Biochemist: The target is a DUF4242 domain-containing protein from Burkholderiales.

Target sequence: MPRYLVERTFCAPNRAGTAADGGAANHCDKVIRANAREGVTWIHSFVTPDRCRSFCIVDSPSPEAIRVAAQATALPVDRITEVRIFDPYFL

Starting binder: MAIVVPLRGVRSIEETVERTKRILERIEGVDRLIVGVPRSATSDPRRFAREVVERVRREVGDYDKNPMLAIVIEGGEPLVYELVRLKN

Folding the sequences together gives this model.
Amino acid sequence: MPRYLVERTFCAPNRAGTAADGGAANHCDKVIRANAREGVTWIHSFVTPDRCRSFCIVDSPSPEAIRVAAQATALPVDRITEVRIFDPYFL
Amino acid sequence: MAIVVPLRGVRSIEETVERTKRILERIEGVDRLIVGVPRSATSDPRRFAREVVERVRREVGDYDKNPMLAIVIEGGEPLVYELVRLKN
Repeated sequence: MPRYLVERTFCAPNRAGTAADGGAANHCDKVIRANAREGVTWIHSFVTPDRCRSFCIVDSPSPEAIRVAAQATALPVDRITEVRIFDPYFL
Repeated sequence: MAIVVPLRGVRSIEETVERTKRILERIEGVDRLIVGVPRSATSDPRRFAREVVERVRREVGDYDKNPMLAIVIEGGEPLVYELVRLKN
């Protein structure tokens, strides 16, 4: 299963307080179900201290599956980048 | 491509810089590099991450892409403390 880094920005200029807890927002029940329907598995997430940016590691059959799941749950997607190395023991 | 590496066992800025530089020296085509650092490595995560990034930016020479470097401090909530391009 390919692995992707999904970057999201939650702080829109015209929607103050749209900040999401990237970890919580990326792993709530609604998101888990939408991901599962598309074959997307959440692995891990990182957020900026202001909680406006998130970086999610997911397994997915394709970038399109990630976008479909995100659209179903109104999650933003800035960029999807294929992950080649995640295991620290490789280095 | 993205590389995401938790650097278990690093205990200093110097170790983190060396490991980060080694990734960039050994692997071409990185445009996203996320480096995880254990919370136990620092009492001041923001300063730690800033110094790592500043040193990597200064010490890494030419690279074929302009990667985004993110320093994540782990050990509770995994927060990204620095997020910068290697070259301006």

All structures and binding outcomes here are computed predictions, not assay results.

What does swapping the binder's L to F at position 83 do?

Structural biologist: L83 rests against target F55. The variant comes out ahead in the prediction and becomes the parent, the design that further swaps build on. The ring keeps that contact and reaches target R53, probably covering more surface.

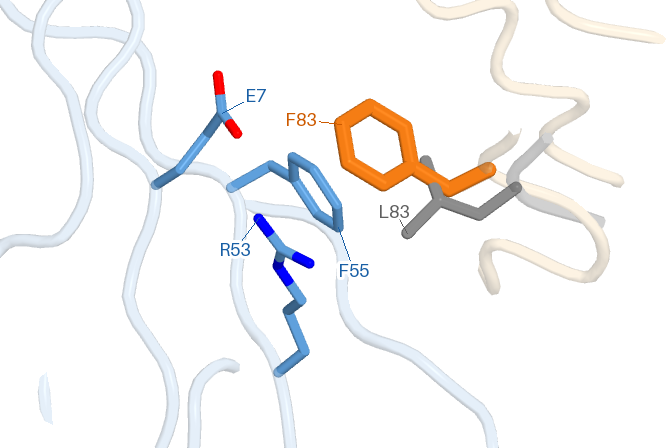
L to F at position 83, with the old side chain gray, the new orange, and target E7, R53 and F55 blue. Here and below, any dashes link polar atoms that lie close in one sampled model; a bond that most other predictions lack is treated as absent in the text.

Biochemist: What about M to E at position 1, R to L at 32 and P to F at 78?

Structural biologist: M1 touches target R84, R32 forms a salt bridge with target E7, and P78 meets target F46. Predicted binding is much weaker. The binder shifts, gaining a salt bridge to R84 but losing the one to E7, which may matter more.

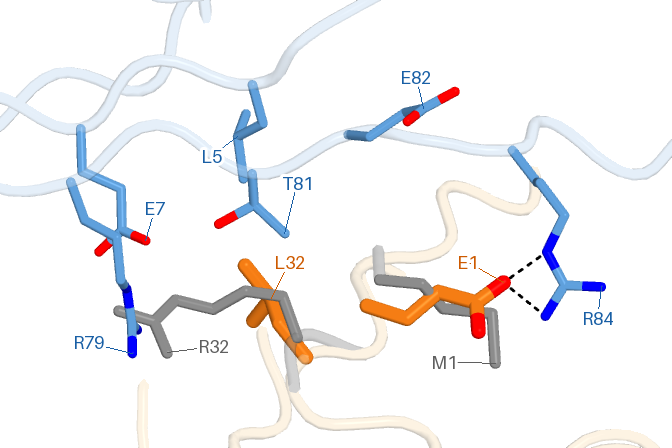
R to L at position 32 and M to E at 1, with target E7 and R84.

Biochemist: And A to M at position 2, R to M at 8 and L to F at 79?

Structural biologist: A2 nestles among target L5, T81 and V83, R8 pairs with target D87, and L79 touches target V47. This falls far behind in the prediction, with no reliable placement. Methionine may overcrowd alanine's niche.

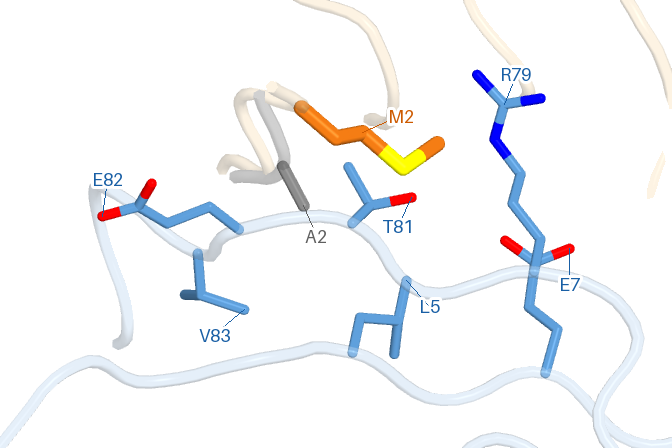
A to M at position 2, overlaid on the parent's pose, with target L5, T81 and V83.

Biochemist: How about E to Y at position 74, L to F at 79 and V to N at 80?

Structural biologist: E74 grazes target F90 and L79 meets target V47, while V80 lies against target F46, V47, T48 and F55. Predicted binding is far weaker, and the docking is uncertain. Polar asparagine probably suits that greasy patch poorly.

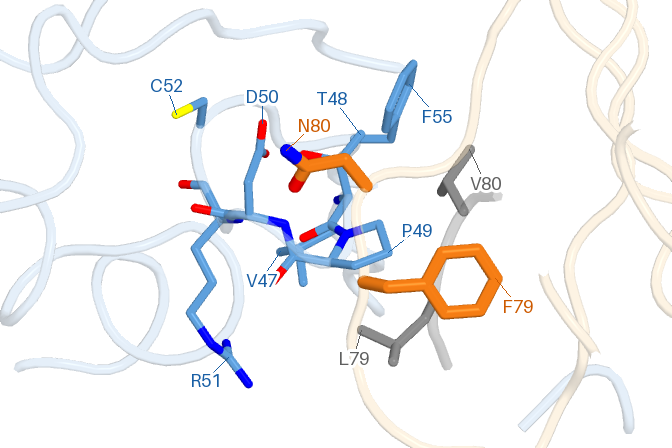
V to N at position 80 and L to F at 79, overlaid on the parent's pose, with target V47 and F55.

Biochemist: What does R to Y at position 32 do alone?

Structural biologist: Besides pairing with target E7, R32 touches target L5 and R79. The variant comes out far behind in the prediction. Tyrosine keeps those neighbors and hydrogen-bonds to E7 and R79, which suggests that neutral hydrogen bonds cannot replace the positive charge.

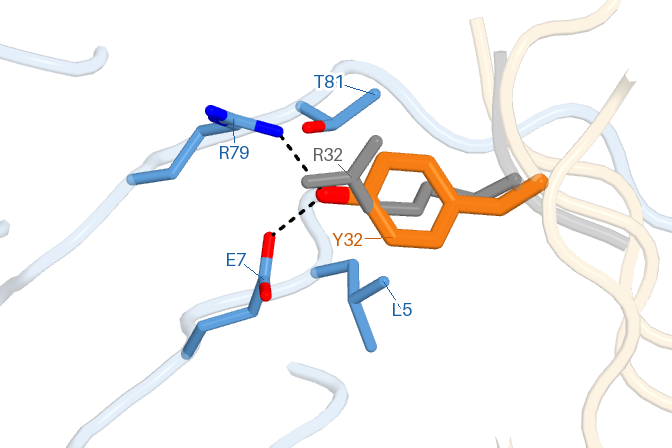
R to Y at position 32, with target L5, E7 and R79.

Biochemist: And G to A at position 36?

Structural biologist: This strand glycine only brushes target F90. Predicted binding becomes much weaker. Alanine finds no stable contact, the binder shifts, and its V4 loses a backbone hydrogen bond to target I85. Perhaps the methyl disturbs the binder's own packing.

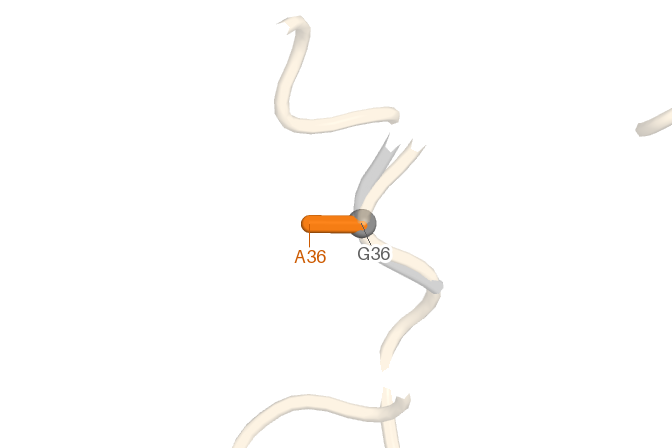
G to A at position 36, with the old binder overlaid on the new pose.

Biochemist: What about A to L at position 2, V to R at 5 and V to N at 35?

Structural biologist: A2 occupies its niche by target L5, and both valines skim target F90. The prediction puts this far behind, without a dependable complex. Crowding at position 2 or the loss of strand-favoring valines could be responsible.

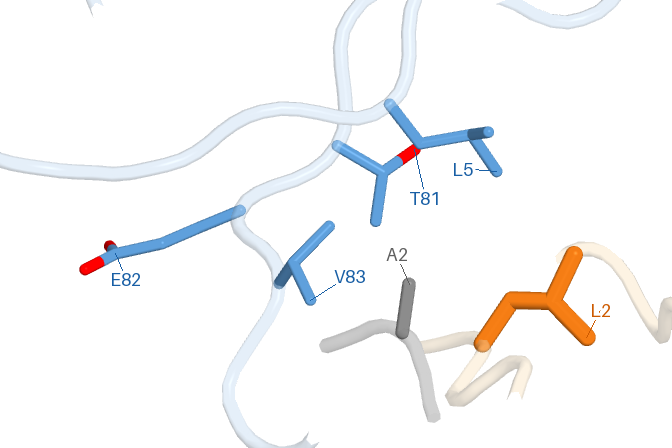
A to L at position 2, overlaid on the parent's pose, with target L5, T81 and V83.

Biochemist: And A to V at position 2?

Structural biologist: Alanine's backbone hydrogen-bonds to target E82 and R84. Predicted binding is far weaker. Valine still touches target L5, T81 and V83, but the binder moves and the E82 bond disappears. Even modest bulk seems to disrupt the strand pairing.

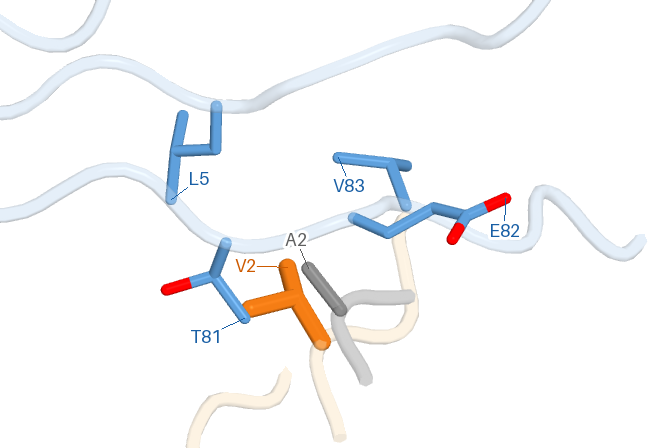
A to V at position 2, with target L5, T81, E82 and V83.

Biochemist: What happens with V to A at position 4, R to E at 32 and F to E at 83?

Structural biologist: V4 contacts target I57, F86 and F90, R32 pairs with target E7, and F83 covers target R53 and F55. This lands far behind in the prediction, with no settled arrangement. Lost hydrophobic surface and repulsion from E7 are both plausible causes.

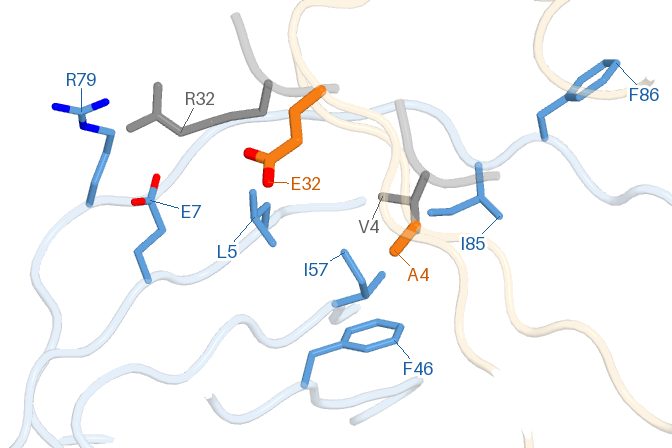
V to A at position 4 and R to E at 32, with target E7, I57 and F86.

Biochemist: And A to L at position 2 by itself?

Structural biologist: The alanine methyl sits among target L5, T81 and V83. Predicted binding is much weaker, and the binder cannot be placed reliably. Leucine alone is enough to do this, supporting the idea of a cramped site.

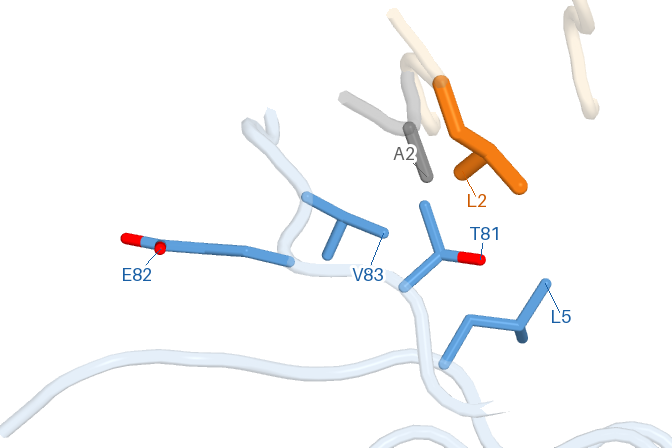
A to L at position 2, with target L5, T81 and V83.

Biochemist: What about L to W at position 79?

Structural biologist: L79 touches target V47. The variant comes out behind in the prediction. Tryptophan also reaches target T48, P49 and R51, but the binder shifts and its V4 loses contacts with target I85 and F86, possibly outweighing the local gain.

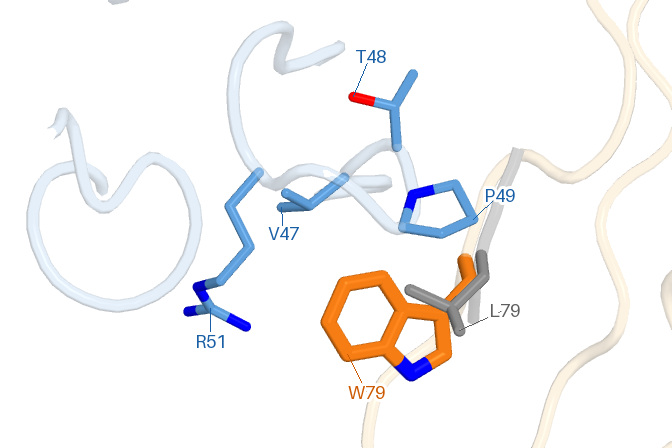
L to W at position 79, with target V47, T48, P49 and R51.

Biochemist: And V to S at position 4, R to L at 8 and F to W at 83?

Structural biologist: V4 lies against target I57 and F86, R8 pairs with target D87, and F83 meets target F55. Predicted binding is far weaker, with no trustworthy docking. Losing valine's hydrophobic contacts or the salt bridge may contribute.

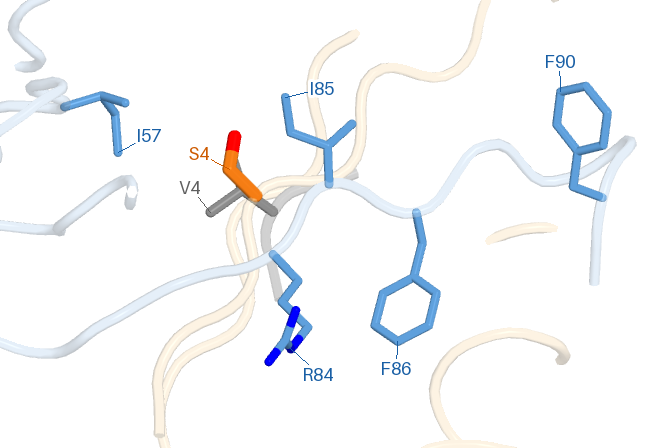
V to S at position 4, with target I57, F86 and F90.

Biochemist: How about P to R at position 6, E to D at 77 and L to N at 79?

Structural biologist: P6 touches target D87 and F90, E77 pairs with target R51, and L79 meets target V47. This comes out far behind in the prediction. D77 keeps the salt bridge and R6 forms a backbone bond with target F86, but the binder shifts and A2 loses its packing, a likely cost.

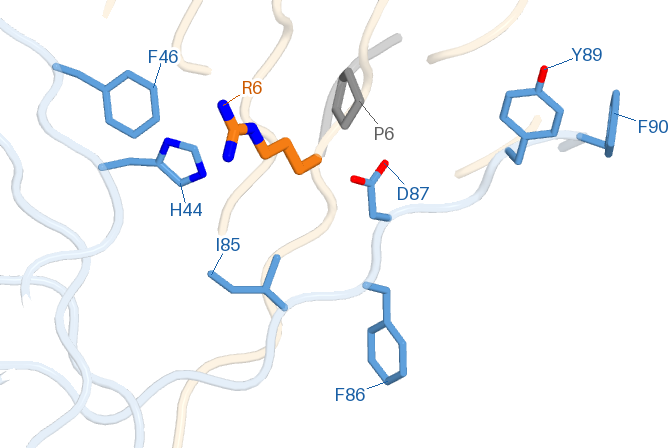
P to R at position 6, with target F86, D87 and F90.

Biochemist: What about I to F at position 34, L to E at 79 and R to P at 85?

Structural biologist: I34 contacts target L5 and F46, L79 touches target V47, and binder R85 has no lasting target partner. Predicted binding is stronger, making this the parent. F34 adds target F55, while E79 makes only glancing contact and P85 nothing steady. Aromatic packing may explain the gain, though no swap is isolated, and binder V4 also changes backbone partner from target I85 to R84.

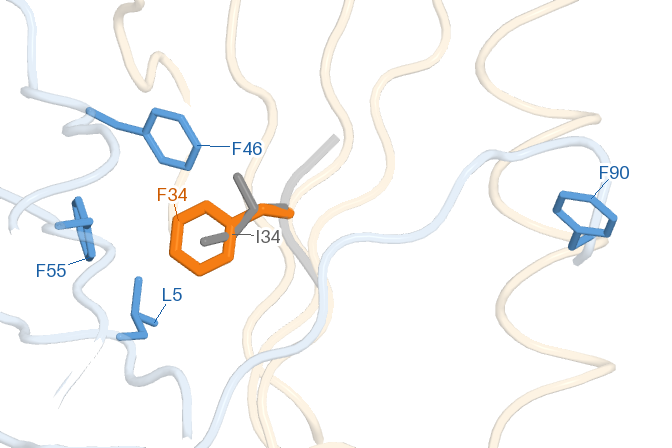
I to F at position 34, with target L5, F46 and F55.

Biochemist: And M to A at position 1, V to P at 72 and E to D at 79?

Structural biologist: M1 touches target V83 and R84, V72 meets target F46, and E79 grazes target V47 and P49. The prediction leaves this far behind, its placement unresolved. Proline lacks a backbone NH and may break the strand at 72.

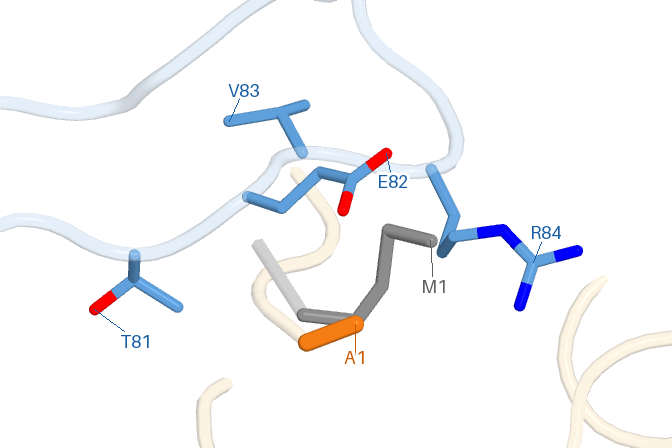
M to A at position 1, with target V83 and R84.

Biochemist: What about R to K at position 32, E to S at 77 and F to N at 83?

Structural biologist: R32 and E77 pair with target E7 and R51 respectively, and F83 touches target F55. The variant comes out ahead in the prediction and becomes the parent. K32 retains the salt bridge, S77 hydrogen-bonds to R51, and N83 hardly reaches F55. Binder E74 gains a hydrogen bond to target H44, which may help offset the lost ring, but no single swap can be credited.

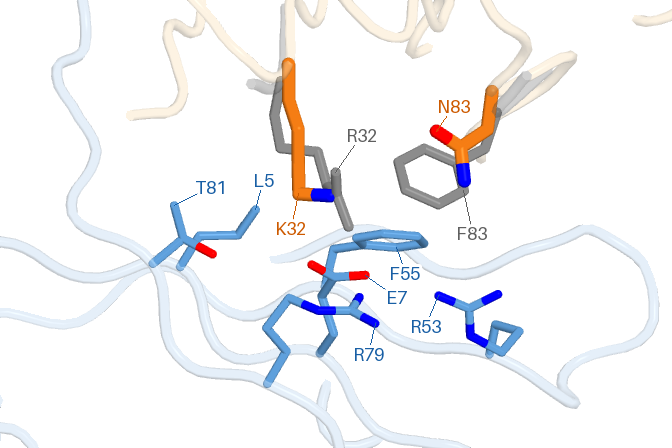
R to K at position 32 and F to N at 83, with target E7 and F55.

Biochemist: And A to P at position 2, E to L at 74 and L to I at 86?

Structural biologist: A2 bonds to the backbone of target E82 and R84, E74 bonds to target H44, and L86 has no consistent contact. Predicted binding is much weaker. Proline fills the niche but cannot donate a hydrogen bond to E82, and L74 loses H44. Either loss could matter.

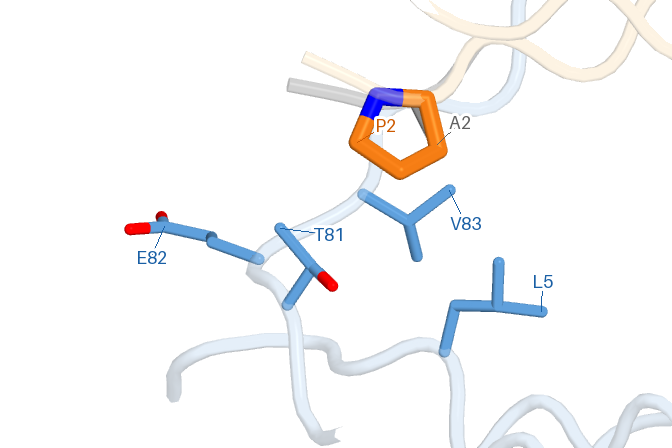
A to P at position 2, with target L5, T81, E82 and V83.

Biochemist: How about V to T at position 4, R to Y at 26 and E to N at 79?

Structural biologist: V4 touches target I85 and bonds to the backbone on either side, R26 meets target L91, and E79 skims the area around target V47. This falls far behind in the prediction, with no convincing complex. Threonine resembles valine in shape, so its polarity is one suspect.

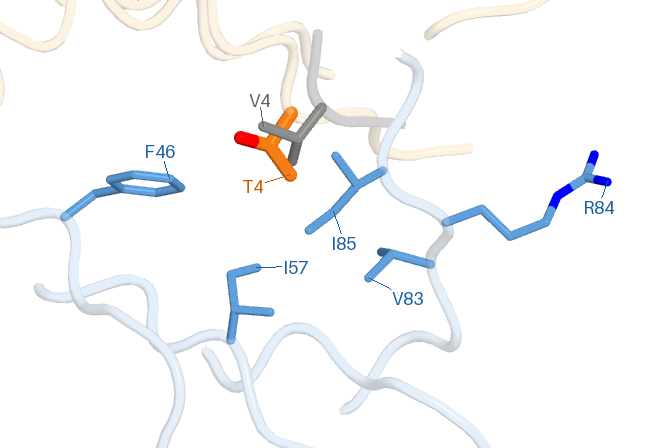
V to T at position 4, with target F46, I57 and I85.

Biochemist: Which design is best overall?

Structural biologist: The parent carrying K32, F34, S77, E79, N83 and P85, whose predicted binding is far stronger than the starting binder's.

Its sequence: MAIVVPLRGVRSIEETVERTKRILERIEGVDKLFVGVPRSATSDPRRFAREVVERVRREVGDYDKNPMLAIVIEGGSPEVYENVPLKN

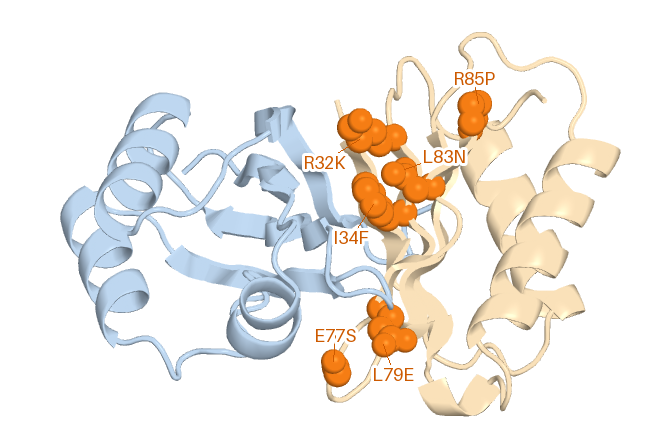
The final complex, with the target pale blue, the binder pale orange, and side chains that differ from the start as orange spheres.

Biochemist: So what does this target want from a binder?

Structural biologist: The predictions favor backbone pairing in two places: binder positions 2 and 4 with target E82, R84 and F86, and positions 78 and 80 with target V47. They favor a small alanine at 2 and a positive side chain at 32, facing target E7. Combined swaps suggest, less firmly, valines at 4, 72 and 80 and phenylalanine at 34, against target L5, F46 and F55. Positions 77, 79 and 83 can accept polar residues.

They disfavor bulk at 2, neutral or acidic residues at 32, alanine in place of G36, tryptophan at 79, and probably proline at 2 or 72. Extra side-chain contacts seem a poor trade for losing the strand pairing or the salt bridge to target E7.